# Fitting a minibinder to an RCK C-terminal domain

A lone tryptophan sits on a β-strand of the target, an RCK C-terminal domain-containing protein from Staphylococcaceae. It belongs to a largely hydrophobic surface bordered by loops that carry arginine and lysine, and this is the site for our 63-residue helical minibinder. All structures and binding outcomes here come from computation, and none from measurement.

Target sequence: MEGQIIPGVGTKYSLTTANNDIVHVILHYNGKREIYITDEDEDVLANIGLNETEAREIALKLMDVNHDTMEKQAFERFSLLRKQMLVDWIKVSQLSPLKGINIEEAEHRVPNGVNIVGISRGSDIIAKPESTELIHEGDILLVIGYNEAVSEFEAVCRPEG

Starting binder: QPRLSPEEFERQGRGPLREFFGPEEVDSIFRDGSPAERALLQAVYDVLLEYDDFRAIVRRFAQ

Each round mutates the baseline, the best design so far, and is judged against it. Mutations always refer to the binder. At the start, binder helix 3 lies across the target's strands, with its Leu40 against that tryptophan, Trp89.

## Helices 1 and 2 and the edge of the site

Round 1 tests E19W/F20E, which is predicted to be detrimental to binding. In the baseline, binder Glu19 and Phe20 make backbone hydrogen bonds with target Arg82, and the Phe20 ring rests on target Met85. The variant has no reliable pose, so we cannot read its contacts. A charge beside methionine may be costly, but either mutation could be responsible. We keep the starting design.

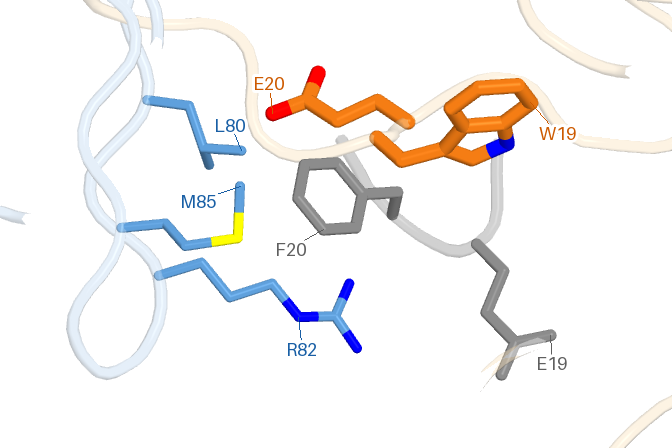
E19W/F20E laid onto the earlier pose near target Leu80, Arg82 and Met85, with old side chains gray, new ones orange and target residues blue. The close-ups each come from a single predicted structure, whose polar contacts are dashed; a bond that most other predictions lack is treated as absent in the text.

Round 2 evaluates S28K, and the predicted verdict is neutral. Neither serine nor lysine holds a steady target contact from this helix 2 position, which may explain the indifference. Elsewhere, binder Leu40 picks up target Phe75 while binder Tyr51 lets go of target Ile144. The baseline stands.

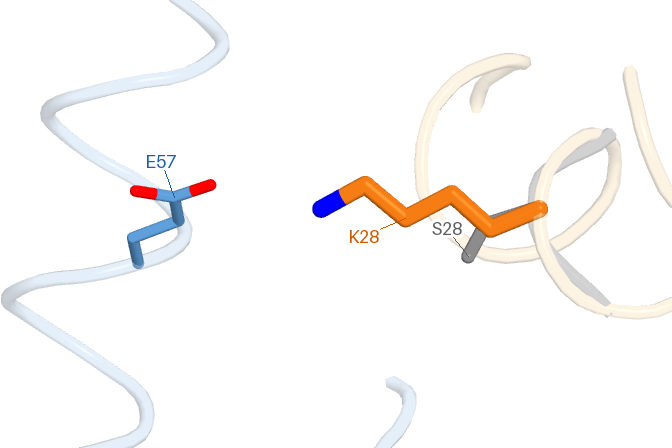
S28K and target Glu57, with the old binder laid onto the new pose.

In round 3, the modelled affinity of A39K/I57L comes out about even with the baseline. Binder Ala39 only grazes target Ala127, whereas the longer lysine settles against it. Position 57, on binder helix 4, has no lasting target contact with either side chain. A fuller contact need not mean a better design, and neither mutation is kept.

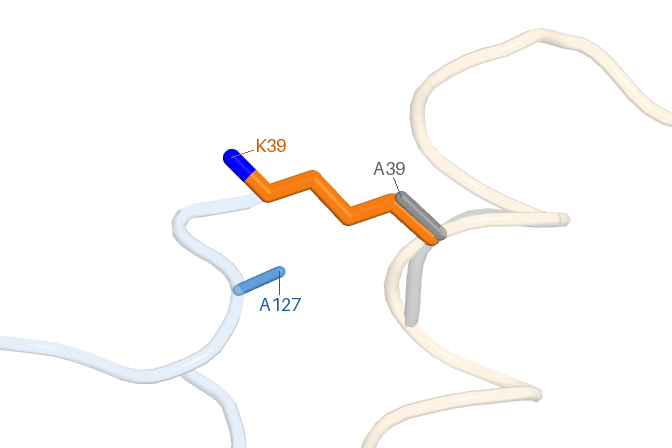
A39K beside target Ala127, with the old binder laid onto the new pose.

## Around target Met85 and Asn115

Round 4 brings Y51M, and predicted affinity worsens. Binder Tyr51, in the loop after helix 3, nestles among target Met85, Ile144 and Tyr146 and hydrogen-bonds to target Asn115. With methionine, the binder cannot be placed confidently. A flexible chain with neither ring nor hydroxyl is probably a poor substitute, and tyrosine stays.

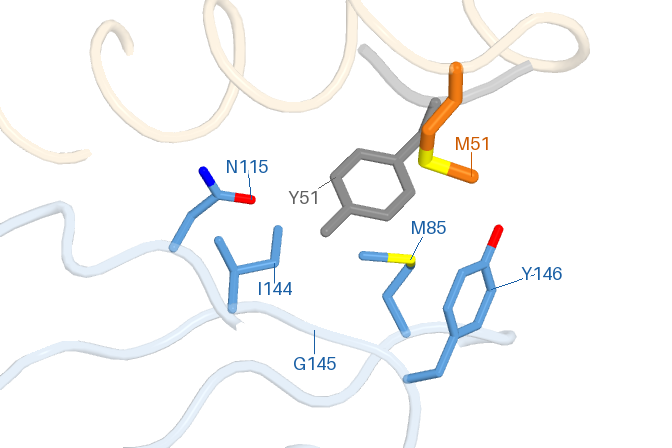
Y51M among target Met85, Asn115, Ile144, Gly145 and Tyr146.

In round 5, the model says F20L/A39G leaves the interface about as strong as before. The pose shifts, and binder Leu20 keeps the contact with target Met85 but loses the backbone hydrogen bond to target Arg82. Binder Gly39 brushes target Ala127 as alanine does. Position 20 seems to tolerate another hydrophobic residue, at least in this pairing, but we carry neither mutation forward.

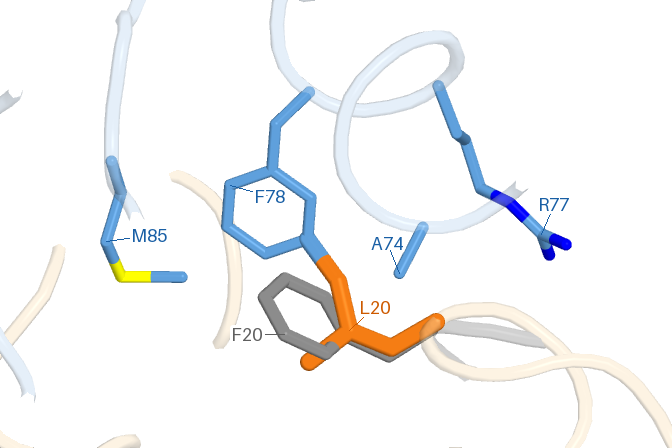
F20L with target Ala74, Arg77, Phe78 and Met85, the old binder laid onto the new pose.

Round 6 tests V47T, which is predicted to be highly beneficial to binding. From helix 3, both valine and threonine sit against target Asn115, Val117 and Ile144, so these contacts do not explain the gain. Threonine keeps valine's branched shape while trading a methyl for a hydroxyl, which may suit a spot where polar asparagine meets hydrophobic neighbors. V47T enters the baseline.

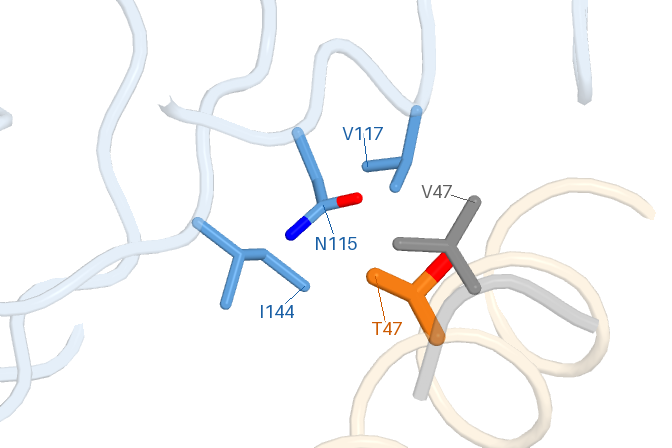
V47T with target Asn115, Val117 and Ile144.

## The loop from target Arg77 to Lys83 and the strands beside it

Round 7 evaluates I29M/V44A, and the computed verdict is a loss. In the current baseline, Ile29 on binder helix 2 leans on target Arg77 and Phe78, and Val44 on helix 3 meets target Ile144. Methionine finds no steady partner, and alanine scarcely reaches Ile144. The pose shifts, bringing binder Phe20 to target Val87 and binder Glu37 to target Ile125, apparently without making up for the lost packing. We cannot divide the blame, and both mutations are dropped.

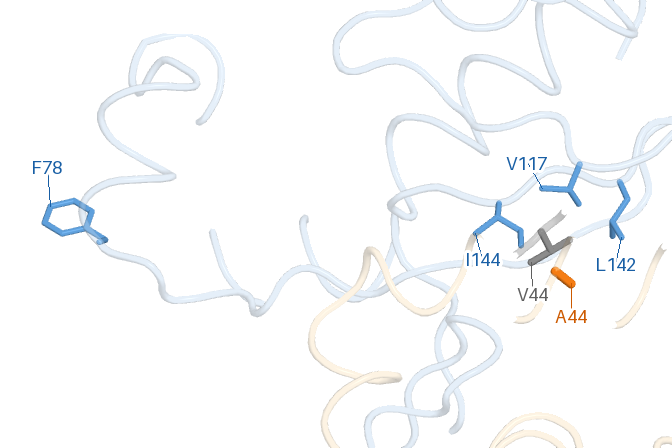
V44A with target Phe78, Val117, Leu142 and Ile144.

In round 8, the predicted affinity of A43P/D53E comes out ahead of the baseline. Binder Pro43 lies against target Lys128, as alanine does. On helix 4, Asp53 only skims target Lys83, whereas glutamate, a methylene longer, lies along target Arg82 and forms a salt bridge with it. Binder Ala36 and Leu40 also gain contact with target Ile125. The salt bridge is a tempting explanation, but neither mutation is tested alone. Both join the baseline.

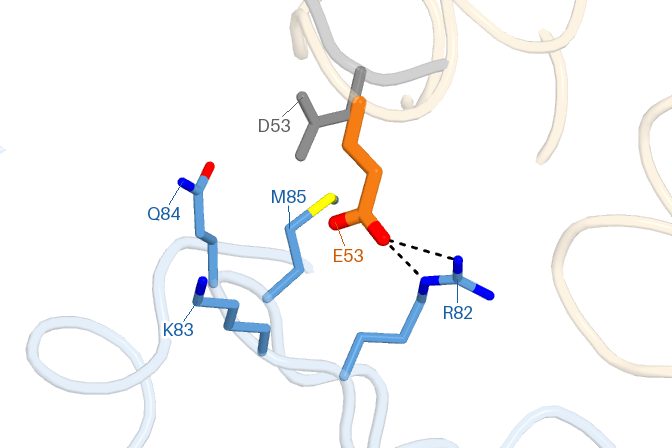
D53E beside target Arg82, Lys83, Gln84 and Met85.

Round 9 brings F21V, and predicted affinity falls sharply. Phe21, on binder helix 1, fits among target Phe78, Leu80 and Val87, while valine holds no steady contact. The pose shifts, and binder Phe20 loses target Leu80 and Arg82, although binder Glu53 gains target Met85. Valine is probably too short to fill this hydrophobic patch, so Phe21 stays.

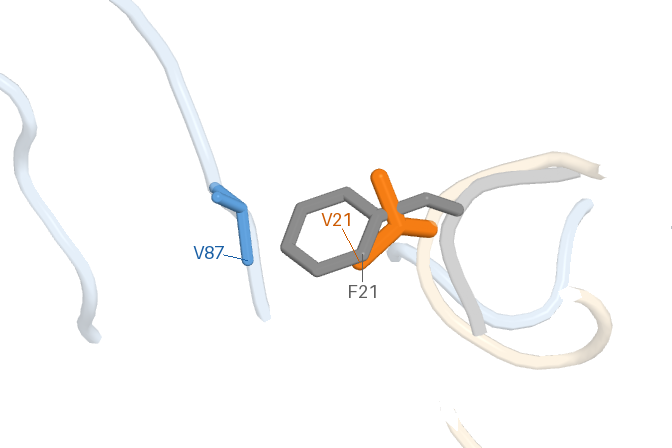
F21V and target Val87, with the old binder laid onto the new pose.

In round 10, the model says A36G strengthens the interface. Ala36, on binder helix 3, rests against target Ile125, which glycine hardly touches. A thinner contact does not explain the gain. Removing the methyl might relieve crowding or let the backbone adjust, though this is conjecture. A36G joins the baseline.

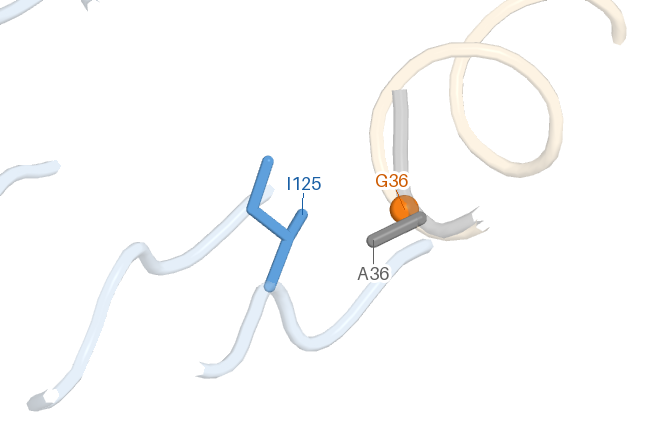
A36G beside target Ile125.

Round 11 tests F21N, which is predicted to be severely detrimental to binding. The ring that meets target Phe78, Leu80 and Val87 gives way to a small polar amide, and no dependable pose emerges. Together with the valine result, this suggests that the position needs hydrophobic bulk. We keep Phe21.

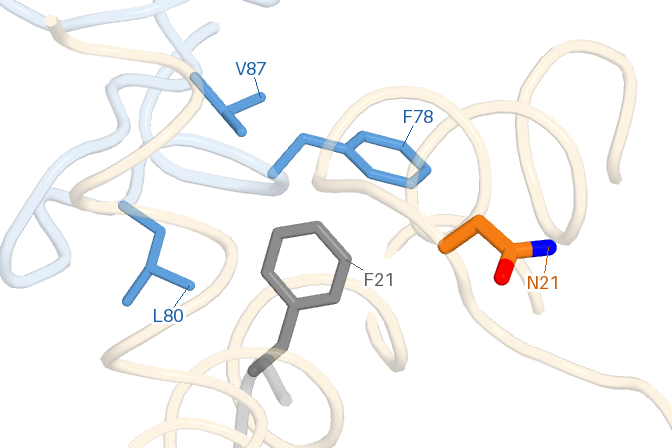
F21N laid onto the earlier pose, with target Phe78, Leu80 and Val87.

Round 12 evaluates F20D, and the predicted verdict is a large loss. Binder Phe20 now touches target Leu80, Arg82 and Met85 and retains its backbone hydrogen bond to Arg82. The aspartate variant cannot be placed reliably and is discarded. An acid might look attractive near arginine, but both variants with an acid here fare worse while the one with leucine holds level, so nonpolar packing probably matters more.

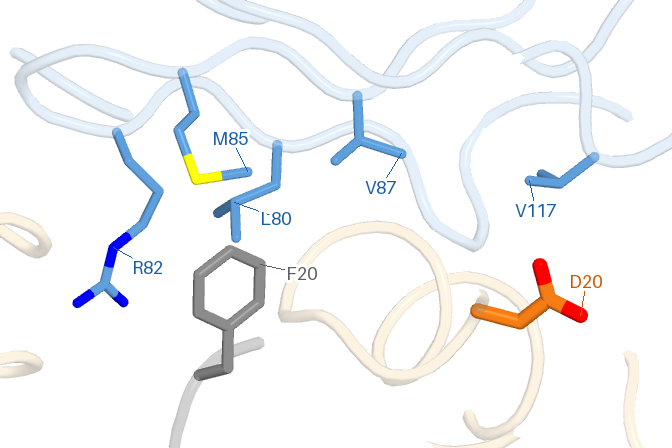
F20D laid onto the earlier pose, with target Leu80, Arg82, Met85, Val87 and Val117.

## Where helix 3 turns into a loop

In round 13, the modelled affinity of E50S comes out far behind the baseline. Binder Glu50 hydrogen-bonds to target Asn115, and the serine variant has no trustworthy pose. Serine can form hydrogen bonds too, but it may be too short to span this gap, and it also removes a charge. Glu50 stays.

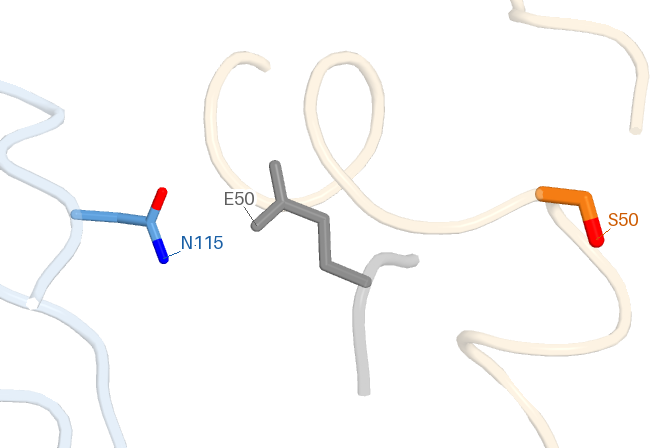
E50S laid onto the earlier pose beside target Asn115.

Round 14 brings Y51L, and predicted affinity worsens greatly. Binder Tyr51 now lies against target Met85, Ile144, Gly145 and Tyr146, with hydrogen bonds to target Asn115 and the Ile144 backbone. Leucine retains only Met85. The losses spread: binder Phe20 parts from Met85, binder Asp32 loses its salt bridge to target Arg77, and binder Glu50 loses its bond to Asn115. Since methionine also falls short, tyrosine's pairing of ring and hydroxyl is the likely asset, and we keep it.

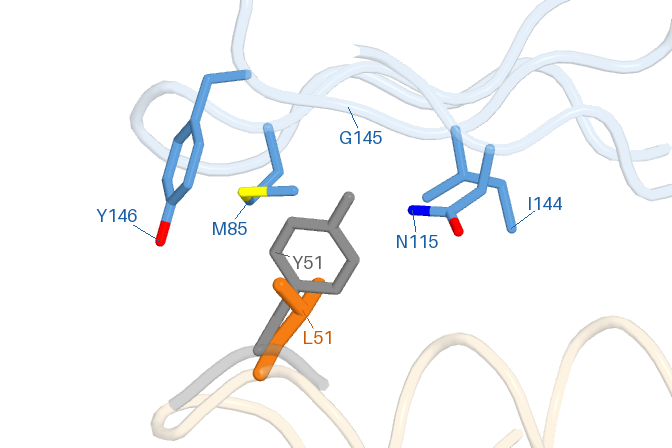
Y51L among target Met85, Asn115, Ile144, Gly145 and Tyr146.

## Beside the target's arginines

In round 15, the model says G33W greatly weakens the interface. Gly33, in a binder loop, makes only glancing contact with target Arg77, and the tryptophan variant yields no convincing pose. That faint contact explains little. The large ring may not fit, or the loop may need the backbone freedom of glycine. The baseline is unchanged.

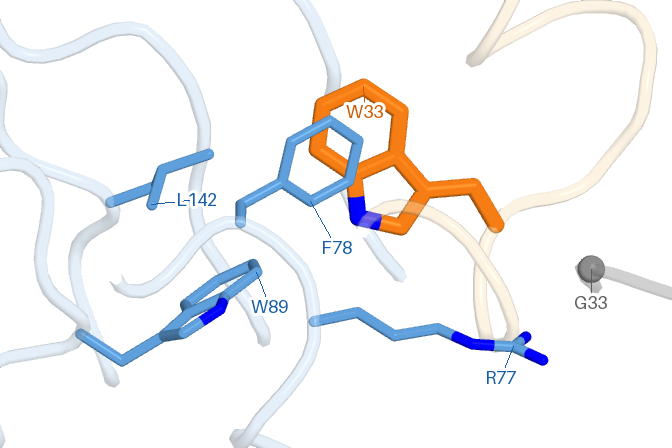
G33W laid onto the earlier pose, with target Arg77, Phe78, Trp89 and Leu142.

Round 16 tests E53K, which is predicted to be strongly detrimental to binding. Binder Glu53 has a salt bridge with target Arg82, whereas lysine merely brushes target Gln84. Binder Phe20 and Phe21 also lose target Leu80, and Phe20 loses its backbone hydrogen bond to Arg82. Reversing the charge plausibly turns attraction into repulsion and unsettles the neighboring contacts. Glu53 stays.

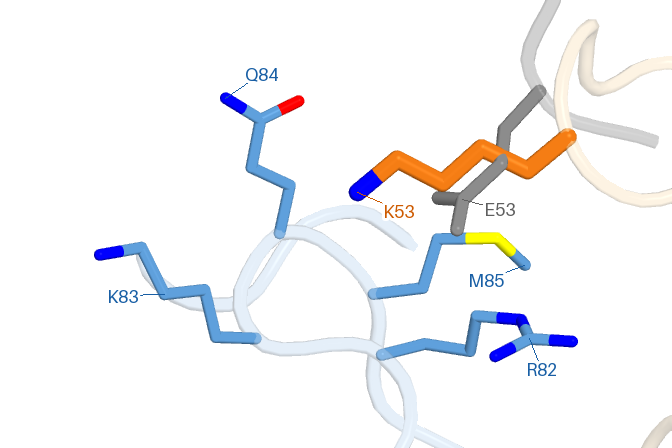
E53K beside target Arg82, Lys83, Gln84 and Met85.

## The whole interface

The best design carries A36G/A43P/V47T/D53E. It is predicted to bind far better than the starting design, and its interface is modelled with confidence.

Final binder: QPRLSPEEFERQGRGPLREFFGPEEVDSIFRDGSPGERALLQPVYDTLLEYDEFRAIVRRFAQ

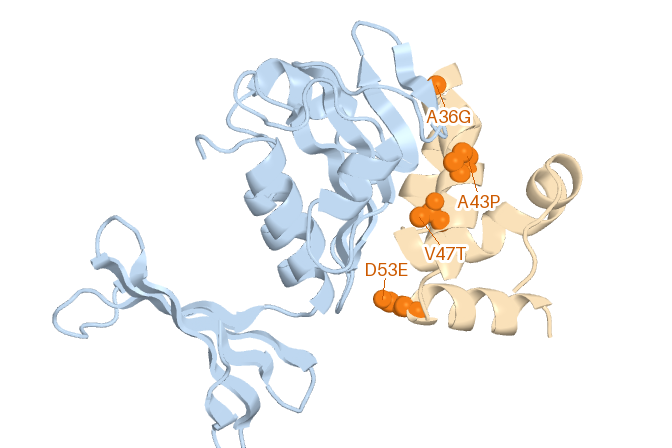
The final complex, with the target pale blue, the binder pale orange and side chains that differ from the start as orange spheres.

The predictions favor a hydrophobic center with well-placed polar groups around it. On the binder, that means a large nonpolar residue at 20 against target Leu80 and Met85, phenylalanine at 21 against target Phe78, Leu80 and Val87, and tyrosine at 51 for both packing and hydrogen bonding. Binder Ile29, Leu40, Leu41, Val44 and Leu48 complete the nonpolar face, though none is tested alone.

Near target Asn115, the predictions favor threonine over valine at binder position 47 and glutamate over serine at 50. Acidic side chains face the target's arginines, with binder Glu53 at Arg82 and the untested Asp32 and Glu37 at Arg77. Glycine is preferred to the alternatives tried at binder positions 33 and 36, while proline at 43 is accommodated, its own contribution unknown.

By the same predictions, the changes to avoid in the binder are an acid at 20, a small side chain at 21 or 50, an aliphatic replacement at 51, bulk at 33 and a positive charge at 53.